Liver-type fatty acid-binding protein posed a mixed chemical problem. The site combined hydrophobic side chains with charged residues and backbone groups, spread over helices, strands and loops. An antibody had to cover the greasy surface without leaving buried polar groups unpaired.

Target sequence: MAFNGKYELQSQENLEAFMKAIGFPDDLIQKGKDVKSVTEFVQNGNHFVVTTTSGPRVQRNEFTVGEEAELETMTGEKIKTTVNLVDGKLVANLKGVTSVTEVSGDLLIDVLTLNDIVFKRTSKRI

Starting antibody Fv: VH: EVQLVQSGAEVKKPGASVKVSCKASGEFFFFSLIHWVRQAPGQGLEWIGGIEPQLEFTIYRRKFQGRVTMTADTSTSTVYMELSSLRSEDTAVYYCARNFFGALEYWGQGTLVTVSS VL: DVQVTQSPSSLSASVGDRVTITCRSSQSYNKDDGYNYLSWYLHKPGKAPQLLIYEVSKRASGVPDRFSGSGSGTDFTLTISSLQPEDFATYYCMQNYDGPLTFGQGTKVEIK

Here is the predicted structure of the unmutated complex.
């Protein structure tokens, strides 16, 4: 239940480097930088439904910790992977990207690591 | 298991427009980027442009600027490429393809567009 | 725009042969941003192109290990270590350095 709630994106670290690494040209990166984002977690035990809304975008992922699920990556690829709960953090491997998600007080912190790029999203509970 | 399914072949006269659709088998995502590439008879592959379908942000090859428009309908997971003021040299098979780390991994089956007098 | 030139334009080979195709770009990728977007495709008449190699040397999912890519700077190579019957096709390299995307002119690999 620690994850339950709605979180509004406050900051993103290394967004431009991440978008470039996944193949976006600079023009599209600049156009995309200021889009508002709200993430909602619905947690029932080890079962999670995570919905992120960014302008007209809506991305929904559903999984149970420890069980293989089909998840949609930040690059739009659907992959089968297992989300684990490690020291209160949700950890997944998304085909070369390591995802670590935690709640710290009122903050939701998403860290995506691709090679040497550490892309961090910080959102605040609303 | 992403599939891209394109609309059927088109026959057009010079000066007309054509609109080709590309439907993805799933919802569009953060950082989705769909490219359009064509191949004229006896020629190689030529990039036309790309679209981020959620926000309809586009980039077009300079050669096509002013003649091409790319749009998206997220409710049907479909992107469109419209090419206007058609000429005989626009006769080609048109492909949509999805960005994968700067390459094109998932391709539609292609749409033959024939421009003839 | 960055241009890419393939060599050879065509070649004849037998099943089991080692095949090498080269791609030369008009601009080097070796410095400053650390990304190299050079990719290789297989294309057969009546079918969509198929991604073989991305980021110079990484095989796409499901691509057999007989396909390998290498290179740096302006010079890049696709190697097929032992040609199979299904490998007779036209091959393209493509560069993507901050758009636009540009393809080589293609290399047709034909049965001898």
């Amino acid at each position: 239940m620690a994850f339950n709630g709605k979180y509004e994106l406050q900051s993103q670290e290394n967004l431009e480097a991440f978008m470039k690494a996944i193949g976006f040209p600079d023009d599209l990166i600049q156009k995309g930088k200021d889009v508002k984002s709200v993430t909602e977690f619905v947690q029932n035990g080890n079962h999670f439904v995570v919905t992120t809304t960014s302008g007209p975008r809506v991305q929904r992922n559903e999984f149970t910790v420890g069980e293989e699920a089909e998840l949609e990556t930040m690059t739009g690829e659907k992959i089968k992977t297992t989300v684990n709960l490690v020291d209160g953090k949700l950890v997944a491997n998304l085909k070369g990207v390591t995802s670590v998600t935690e709640v710290s007080g009122d903050l939701l912190i998403d860290v995506l690591t691709l090679n040497d790029i550490v892309f961090k999203r910080t959102s605040k509970r609303i | 298991e992403v599939q891209l399914v394109q609309s059927g072949a088109e026959v057009k006269k010079p000066g007309a427009s054509v609109k080709v659709s590309c439907k993805a088998s799933g919802e569009f995502f953060f950082f989705s980027l769909i490219h359009w590439v064509r191949q004229a008879p006896g020629q190689g592959l030529e990039w036309i442009g790309g679209i981020e379908p959620q926000l309809e942000f586009t980039i077009y090859r300079r050669k096509f600027q002013g003649r091409v428009t790319m749009t998206a309908d997220t409710s049907t997971s479909t992107v469109y490429m419209e090419l206007s003021s058609l000429r005989s040299e626009d006769t080609a098979v048109y492909y949509c393809a999805r960005n994968f780390f700067g390459a094109l991994e998932y391709w539609g089956q292609g749409t033959l567009v024939t421009v003839s007098s | 725009d960055v241009q890419v030139t393939q060599s050879p334009s065509s070649l004849s080979a037998s099943v089991g042969d080692r095949v090498t195709i080269t791609c030369r770009s008009s601009q080097s990728y070796n410095k400053d941003d650390g990304y190299n977007y050079l990719s290789w495709y297989l294309h057969k008449p009546g079918k969509a192109p198929q991604l073989l190699i991305y980021e110079v040397s990484k095989r796409a999912s499901g691509v057999p290990d007989r396909f390998s890519g290498s290179g740096s700077g302006t010079d890049f190579t696709l190697t097929i270590s032992s040609l199979q019957p299904e490998d007779f096709a036209t091959y393209y390299c493509m560069q993507n350095y901050d758009g636009p995307l540009t393809f080589g002119q293609g290399t047709k690999v034909e049965i001898k």

All complexes were modelled, and every binding outcome was a prediction drawn from them rather than a measurement. Numbering ran sequentially along each chain. Antibody residues are marked heavy-chain or light-chain, and unmarked residues belong to the target. Each step began from the parent, the best design up to that point.

## Step 1: heavy-chain F30→M, light-chain Y37→F

Heavy-chain F30 had rested against S54, R57 and M74, while light-chain Y37 had hydrogen-bonded to the K20 backbone. As far as predicted binding went, replacing them with methionine and phenylalanine was beneficial, and both substitutions were carried forward.

The methionine touched R57, M74 and R121, and its backbone hydrogen-bonded to R57. The phenylalanine, lacking a hydroxyl, gave up the bond to K20 and lay against A21 and G23. Closer fit may have explained the gain, but neither substitution could be credited alone.

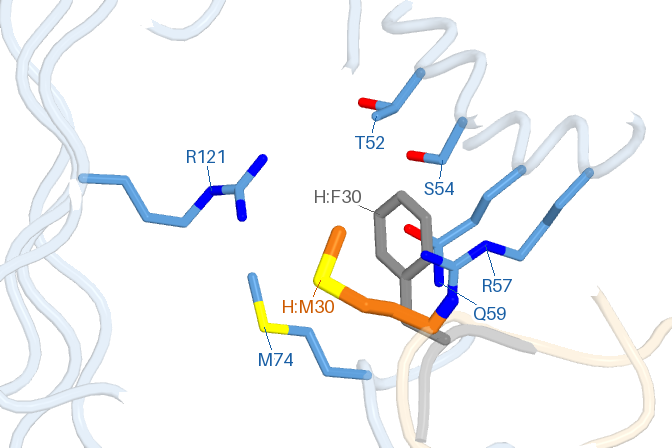
Heavy-chain F30→M near S54, R57, M74 and R121, with the old side chain gray, the new one orange and target residues blue. The close-ups each come from a single predicted structure, whose polar contacts are dashed; the description keeps to bonds found in a majority of the models.

## Step 2: heavy-chain M30→Y

Heavy-chain M30, lying among R57, M74 and R121, became tyrosine. Following this substitution, the target was predicted to be bound better than by the parent, and the variant took its place.

Tyrosine kept the packing with R57 and M74 and the backbone bond, and added hydrogen bonds to S54 and R121. Heavy-chain Q54 also bonded to the V58 backbone. A ring with a polar tip probably suited a spot that was partly greasy and partly polar.

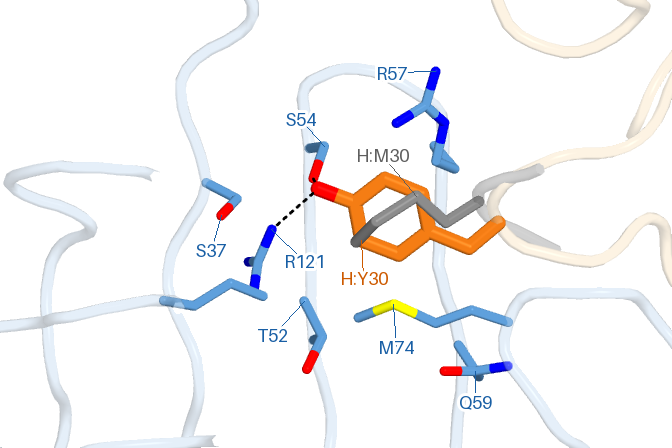
Heavy-chain M30→Y among S54, R57, M74 and R121.

## Step 3: heavy-chain F29→T and L33→V

Heavy-chain F29 had covered E72, T75 and G76, and heavy-chain L33 had met F24 and L28. With threonine and valine in their places, the modelled interaction was strongly disfavoured, so the parent stayed.

The variant could not be placed reliably on the target. Both side chains had shrunk, so lost hydrophobic packing was a plausible cause, at either position or both.

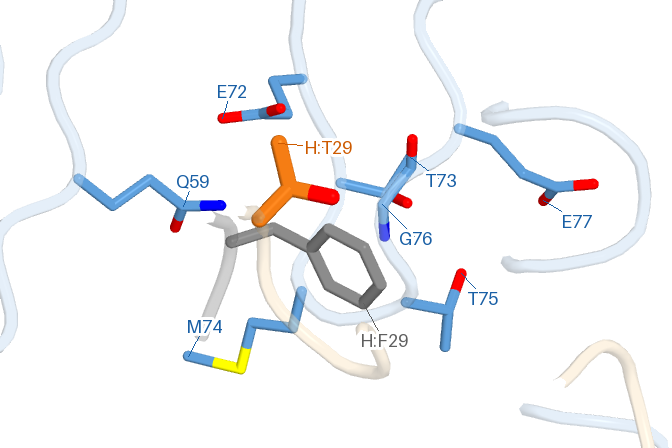
Heavy-chain F29→T laid onto the parent's pose, near E72, T75 and G76.

## Step 4: heavy-chain F31→M

Heavy-chain F31 had sat in a hydrophobic cluster of L15, F18, M19, I22, F24 and M74. For computed binding, the change to methionine was highly detrimental, and the parent was retained.

Methionine kept most of these neighbours and a backbone bond with M74, exchanging L15 for F119. However, heavy-chain Y30 lost its bonds to S54 and R57, and heavy-chain Q54 its bond to V58. In this parent's loop arrangement, the rigid ring may have helped hold nearby residues in position.

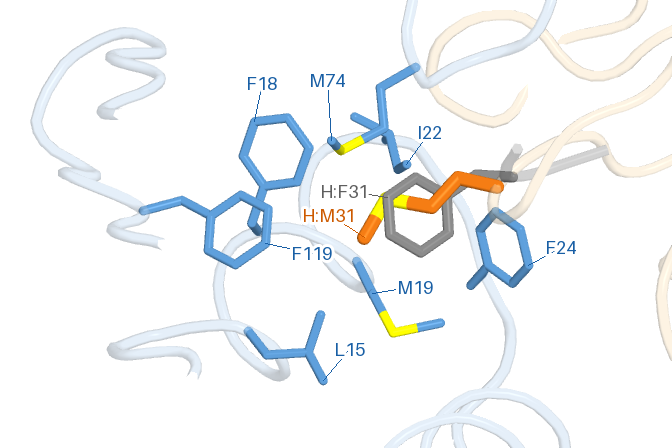
Heavy-chain F31→M with L15, F18, M19, I22, F24, M74 and F119.

## Step 5: heavy-chain N99→Q and F101→L

Heavy-chain N99 had hydrogen-bonded to the I22 backbone, and heavy-chain F101 had pressed against I22 and L114. After the change to glutamine and leucine, the target was expected to be bound worse than by the parent, and the pair was dropped.

Glutamine bonded to the G23 backbone instead, and leucine reached only I22. The antibody shifted, and heavy-chain Y30 lost contacts with S54 and R57. Either the longer amide or the smaller hydrophobe could have upset the fit.

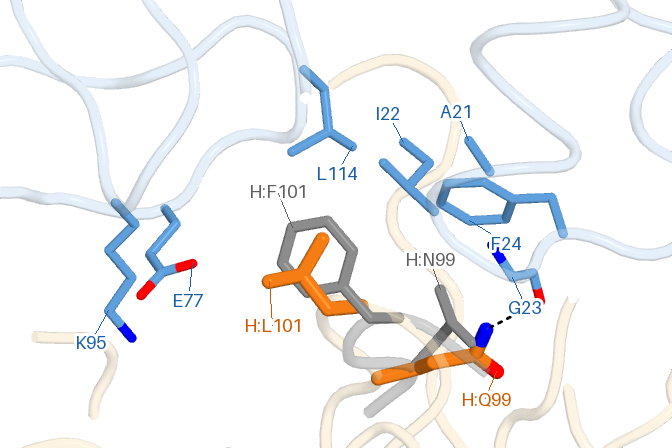
Heavy-chain N99→Q and F101→L near I22, G23 and L114.

## Step 6: heavy-chain E56→D

Heavy-chain E56, which had made no lasting contact with the target, was shortened to aspartate. In this variant, interaction was predicted to be disfavoured, and the parent stood.

Aspartate only grazed K31. Contacts elsewhere rearranged, with heavy-chain Y30 and Q54 losing hydrogen bonds. The charge was unchanged and local contacts did not explain the result, although an altered loop shape was possible.

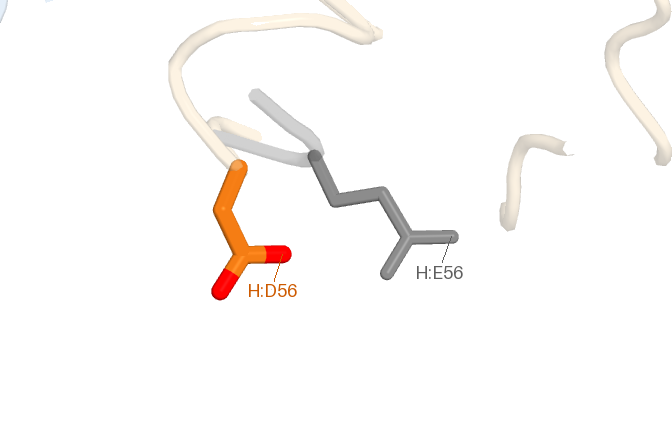
Heavy-chain E56→D, with no target residue close enough to draw.

## Step 7: heavy-chain Y30→W and L55→E

Heavy-chain Y30 had hydrogen-bonded to S54, R57 and R121, while heavy-chain L55 had leaned on P56 and R57. In terms of predicted binding, tryptophan and glutamate together were severely detrimental, and neither was kept.

Tryptophan merely brushed the tyrosine's former partners, without the hydrogen bonds, and glutamate scarcely reached P56. The larger ring may have fitted poorly, or a carboxylate may have been a poor replacement for leucine's packing.

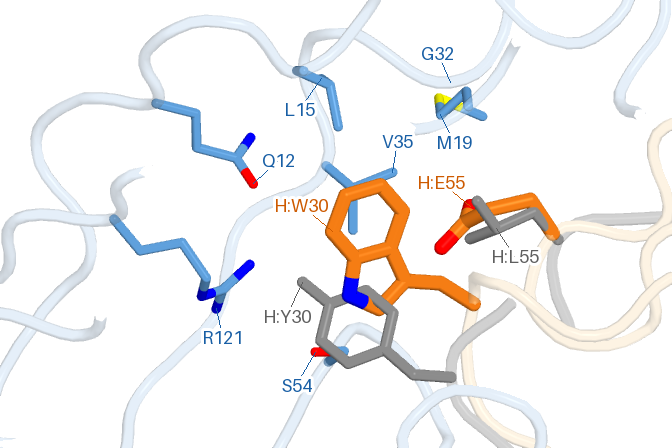
Heavy-chain Y30→W and L55→E with V35, S54 and R121.

## Step 8: heavy-chain N99→L, light-chain Y35→W

Heavy-chain N99 had bonded to the I22 backbone, and light-chain Y35 had lain against A21 and I117. Following their replacement by leucine and tryptophan, the target was predicted to be bound far worse than by the parent, which remained in place.

No dependable arrangement of the complex emerged. Leucine's side chain could not supply an amide's hydrogen bond, and tryptophan may have crowded its neighbours, but both explanations remained inferences.

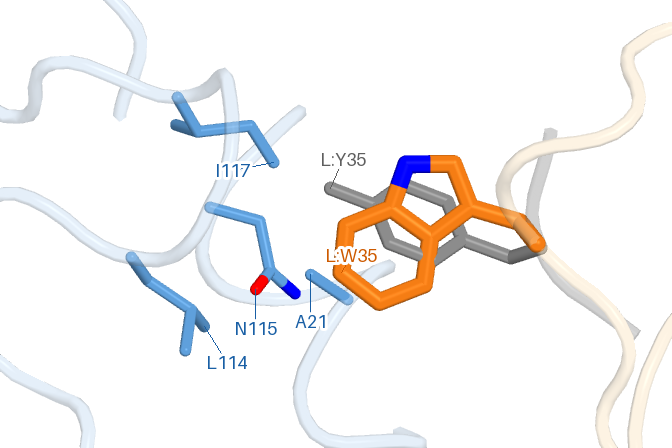
Light-chain Y35→W laid onto the parent's pose, near A21, L114, N115 and I117.

## Step 9: light-chain D98→Q

Light-chain D98 had made only glancing contact with D26. With glutamine there, the computed interaction was disfavoured, and the substitution was set aside.

Glutamine found no steady partner, and heavy-chain Y30 lost contacts with S54 and R57. Removing an acid near another acid might have seemed helpful, and the local contacts left the decline unexplained.

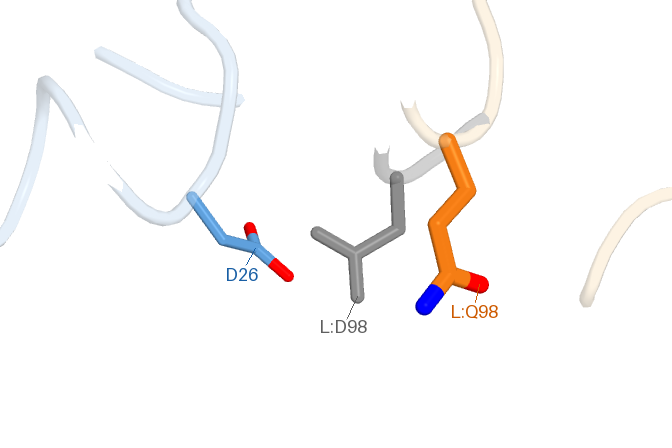
Light-chain D98→Q beside the target's D26.

## Step 10: heavy-chain F28→S and F31→M

Heavy-chain F28 had only skimmed V58, whereas heavy-chain F31 had occupied the hydrophobic cluster around M19 and F24. As far as modelled binding went, serine and methionine together were beneficial, and this variant became the parent.

Serine hydrogen-bonded to E72 and paired backbone to backbone with G76. Heavy-chain G26 paired likewise with K78, and heavy-chain V2 met E77. Methionine now lay against M19 and R57, and heavy-chain Y30 gave up S54 while gaining V58.

Methionine alone had fared far worse on the same parent in step 4, so the serine accounted for the reversal, probably by letting the loop settle along the target's backbone. Whether methionine helped in this setting was unknown, because serine was not tried alone.

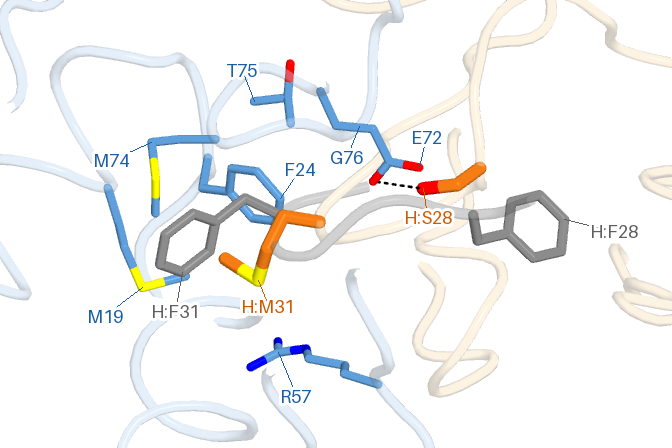
Heavy-chain F28→S and F31→M with M19, R57, E72 and G76.

## Step 11: heavy-chain E27→G and E52→L

Heavy-chain E27 had lightly touched G76, E77 and K78, while heavy-chain E52 had met F24 and formed a salt bridge with R57. Once they became glycine and leucine, the target was expected to be bound far worse than by the parent, and both substitutions were discarded.

The modelling gave no trustworthy placement. Loss of the salt bridge was a likely cause, though glycine could also have loosened its loop.

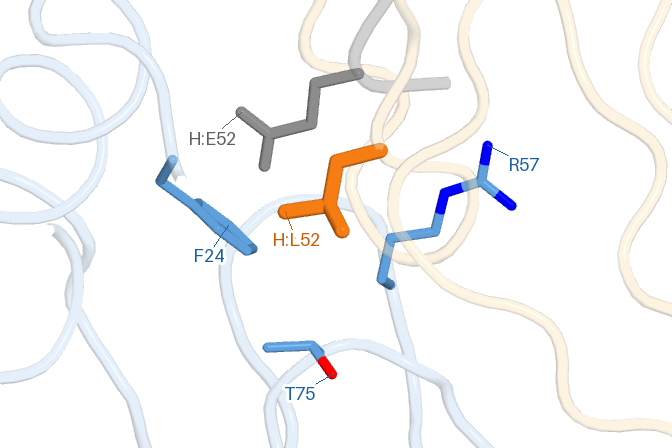
Heavy-chain E52→L near F24, R57 and T75.

## Step 12: heavy-chain Y30→N and E105→D

Heavy-chain Y30 had by now lain along R57, V58 and Q59, its backbone bonded to G76. Heavy-chain E105 had formed a salt bridge with K95, close to the like-charged E77. Under the asparagine and aspartate variant, predicted interaction was strongly disfavoured, so the parent stayed.

Asparagine hardly reached R57 and E72, and aspartate held no stable contact. The backbone bonds from heavy-chain G26 and S28 also disappeared. The replacements were perhaps too short, though their separate effects were unresolved.

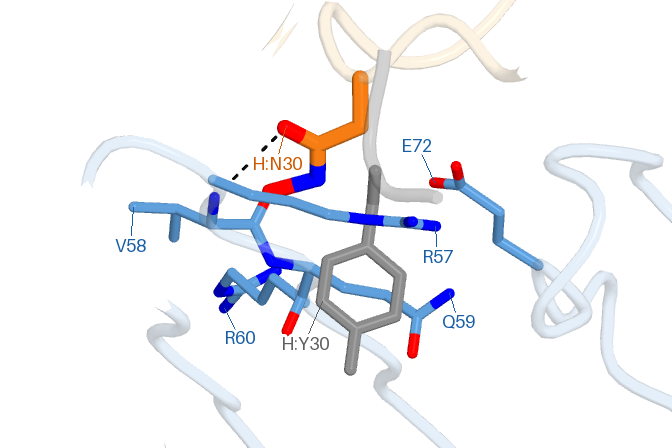
Heavy-chain Y30→N near R57, V58, Q59 and E72, with the parent laid onto the variant's pose.

## Step 13: heavy-chain F57→E

Heavy-chain F57 had rested on L28 and K31, in a helical part of the target. For predicted binding, the change to glutamate was beneficial, and it was carried forward.

Glutamate stayed against K31 but left L28. The backbone of heavy-chain T58 gained a hydrogen bond to K31, and heavy-chain R98 met T75. An acid plausibly suited the lysine's surroundings better than a ring did, although no salt bridge was seen.

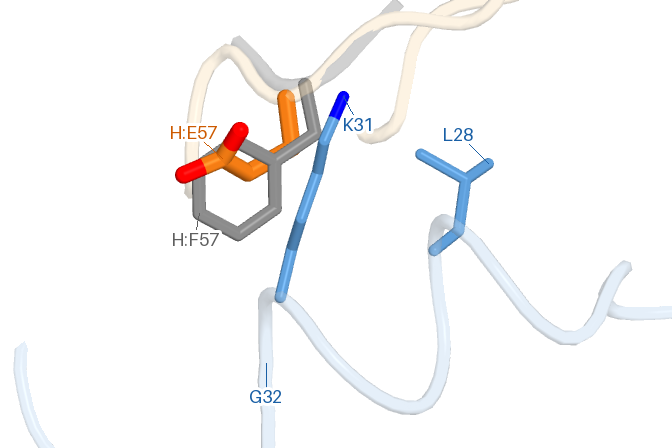
Heavy-chain F57→E beside L28, K31 and G32.

## Step 14: light-chain D32→S

Light-chain D32 had no persistent partner on the target. Following its change to serine, the target was predicted to be bound about as well as by the parent, which was retained.

Serine made no steady contact either, so this position probably contributed little to the interface.

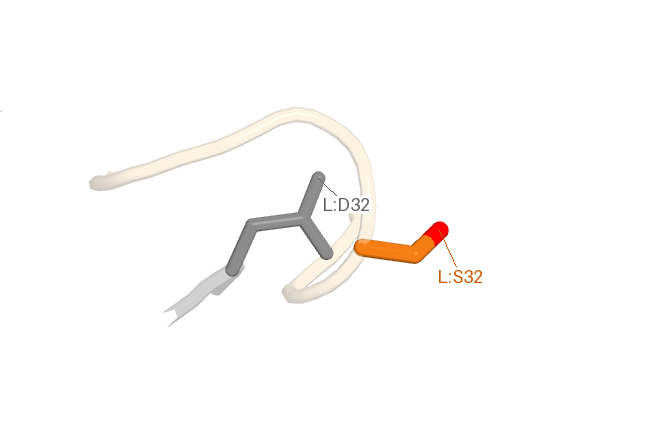
Light-chain D32→S, with no target residue near enough to show.

## The resulting design

The best design came from step 13, with predicted binding far better than that of the starting antibody. It carried heavy-chain F28→S, F30→Y, F31→M and F57→E, together with light-chain Y37→F.

Final antibody Fv: VH: EVQLVQSGAEVKKPGASVKVSCKASGESFYMSLIHWVRQAPGQGLEWIGGIEPQLEETIYRRKFQGRVTMTADTSTSTVYMELSSLRSEDTAVYYCARNFFGALEYWGQGTLVTVSS VL: DVQVTQSPSSLSASVGDRVTITCRSSQSYNKDDGYNFLSWYLHKPGKAPQLLIYEVSKRASGVPDRFSGSGSGTDFTLTISSLQPEDFATYYCMQNYDGPLTFGQGTKVEIK

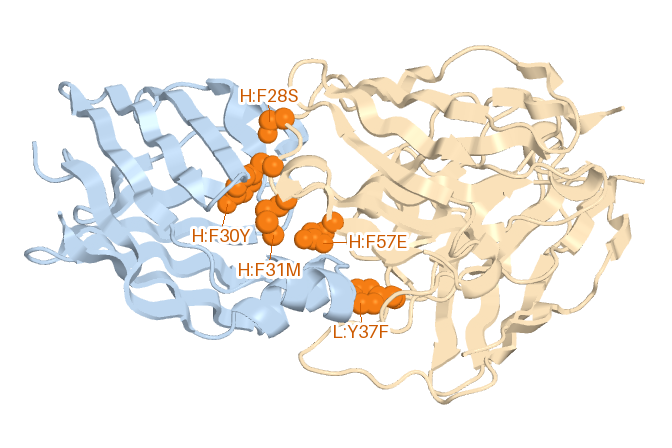
The final complex, with the target pale blue, the antibody pale orange and side chains that differ from the start as orange spheres.

The predictions favoured a first heavy-chain loop paired with the backbone at G76 and K78. It held a small polar residue at heavy-chain 28 and tyrosine at heavy-chain 30, and methionine at heavy-chain 31 was accepted only alongside that small residue. Hydrophobic side chains at heavy-chain 33, 55 and 101 covered F24, L28, P56, I22 and L114, while rings at light-chain 35 and 37 met A21. Glutamates at heavy-chain 52, 57 and 105 faced R57, K31 and K95 respectively, and asparagine at heavy-chain 99 bonded to the I22 backbone.

The predictions disfavoured variants that shrank the hydrophobes at heavy-chain 29, 33 or 101, replaced that asparagine, removed salt bridges or exchanged interface tyrosines for tryptophan, although all of these lessons came from paired substitutions. They also disfavoured heavy-chain E56→D and light-chain D98→Q, so having little contact with the target did not make a position safe to change.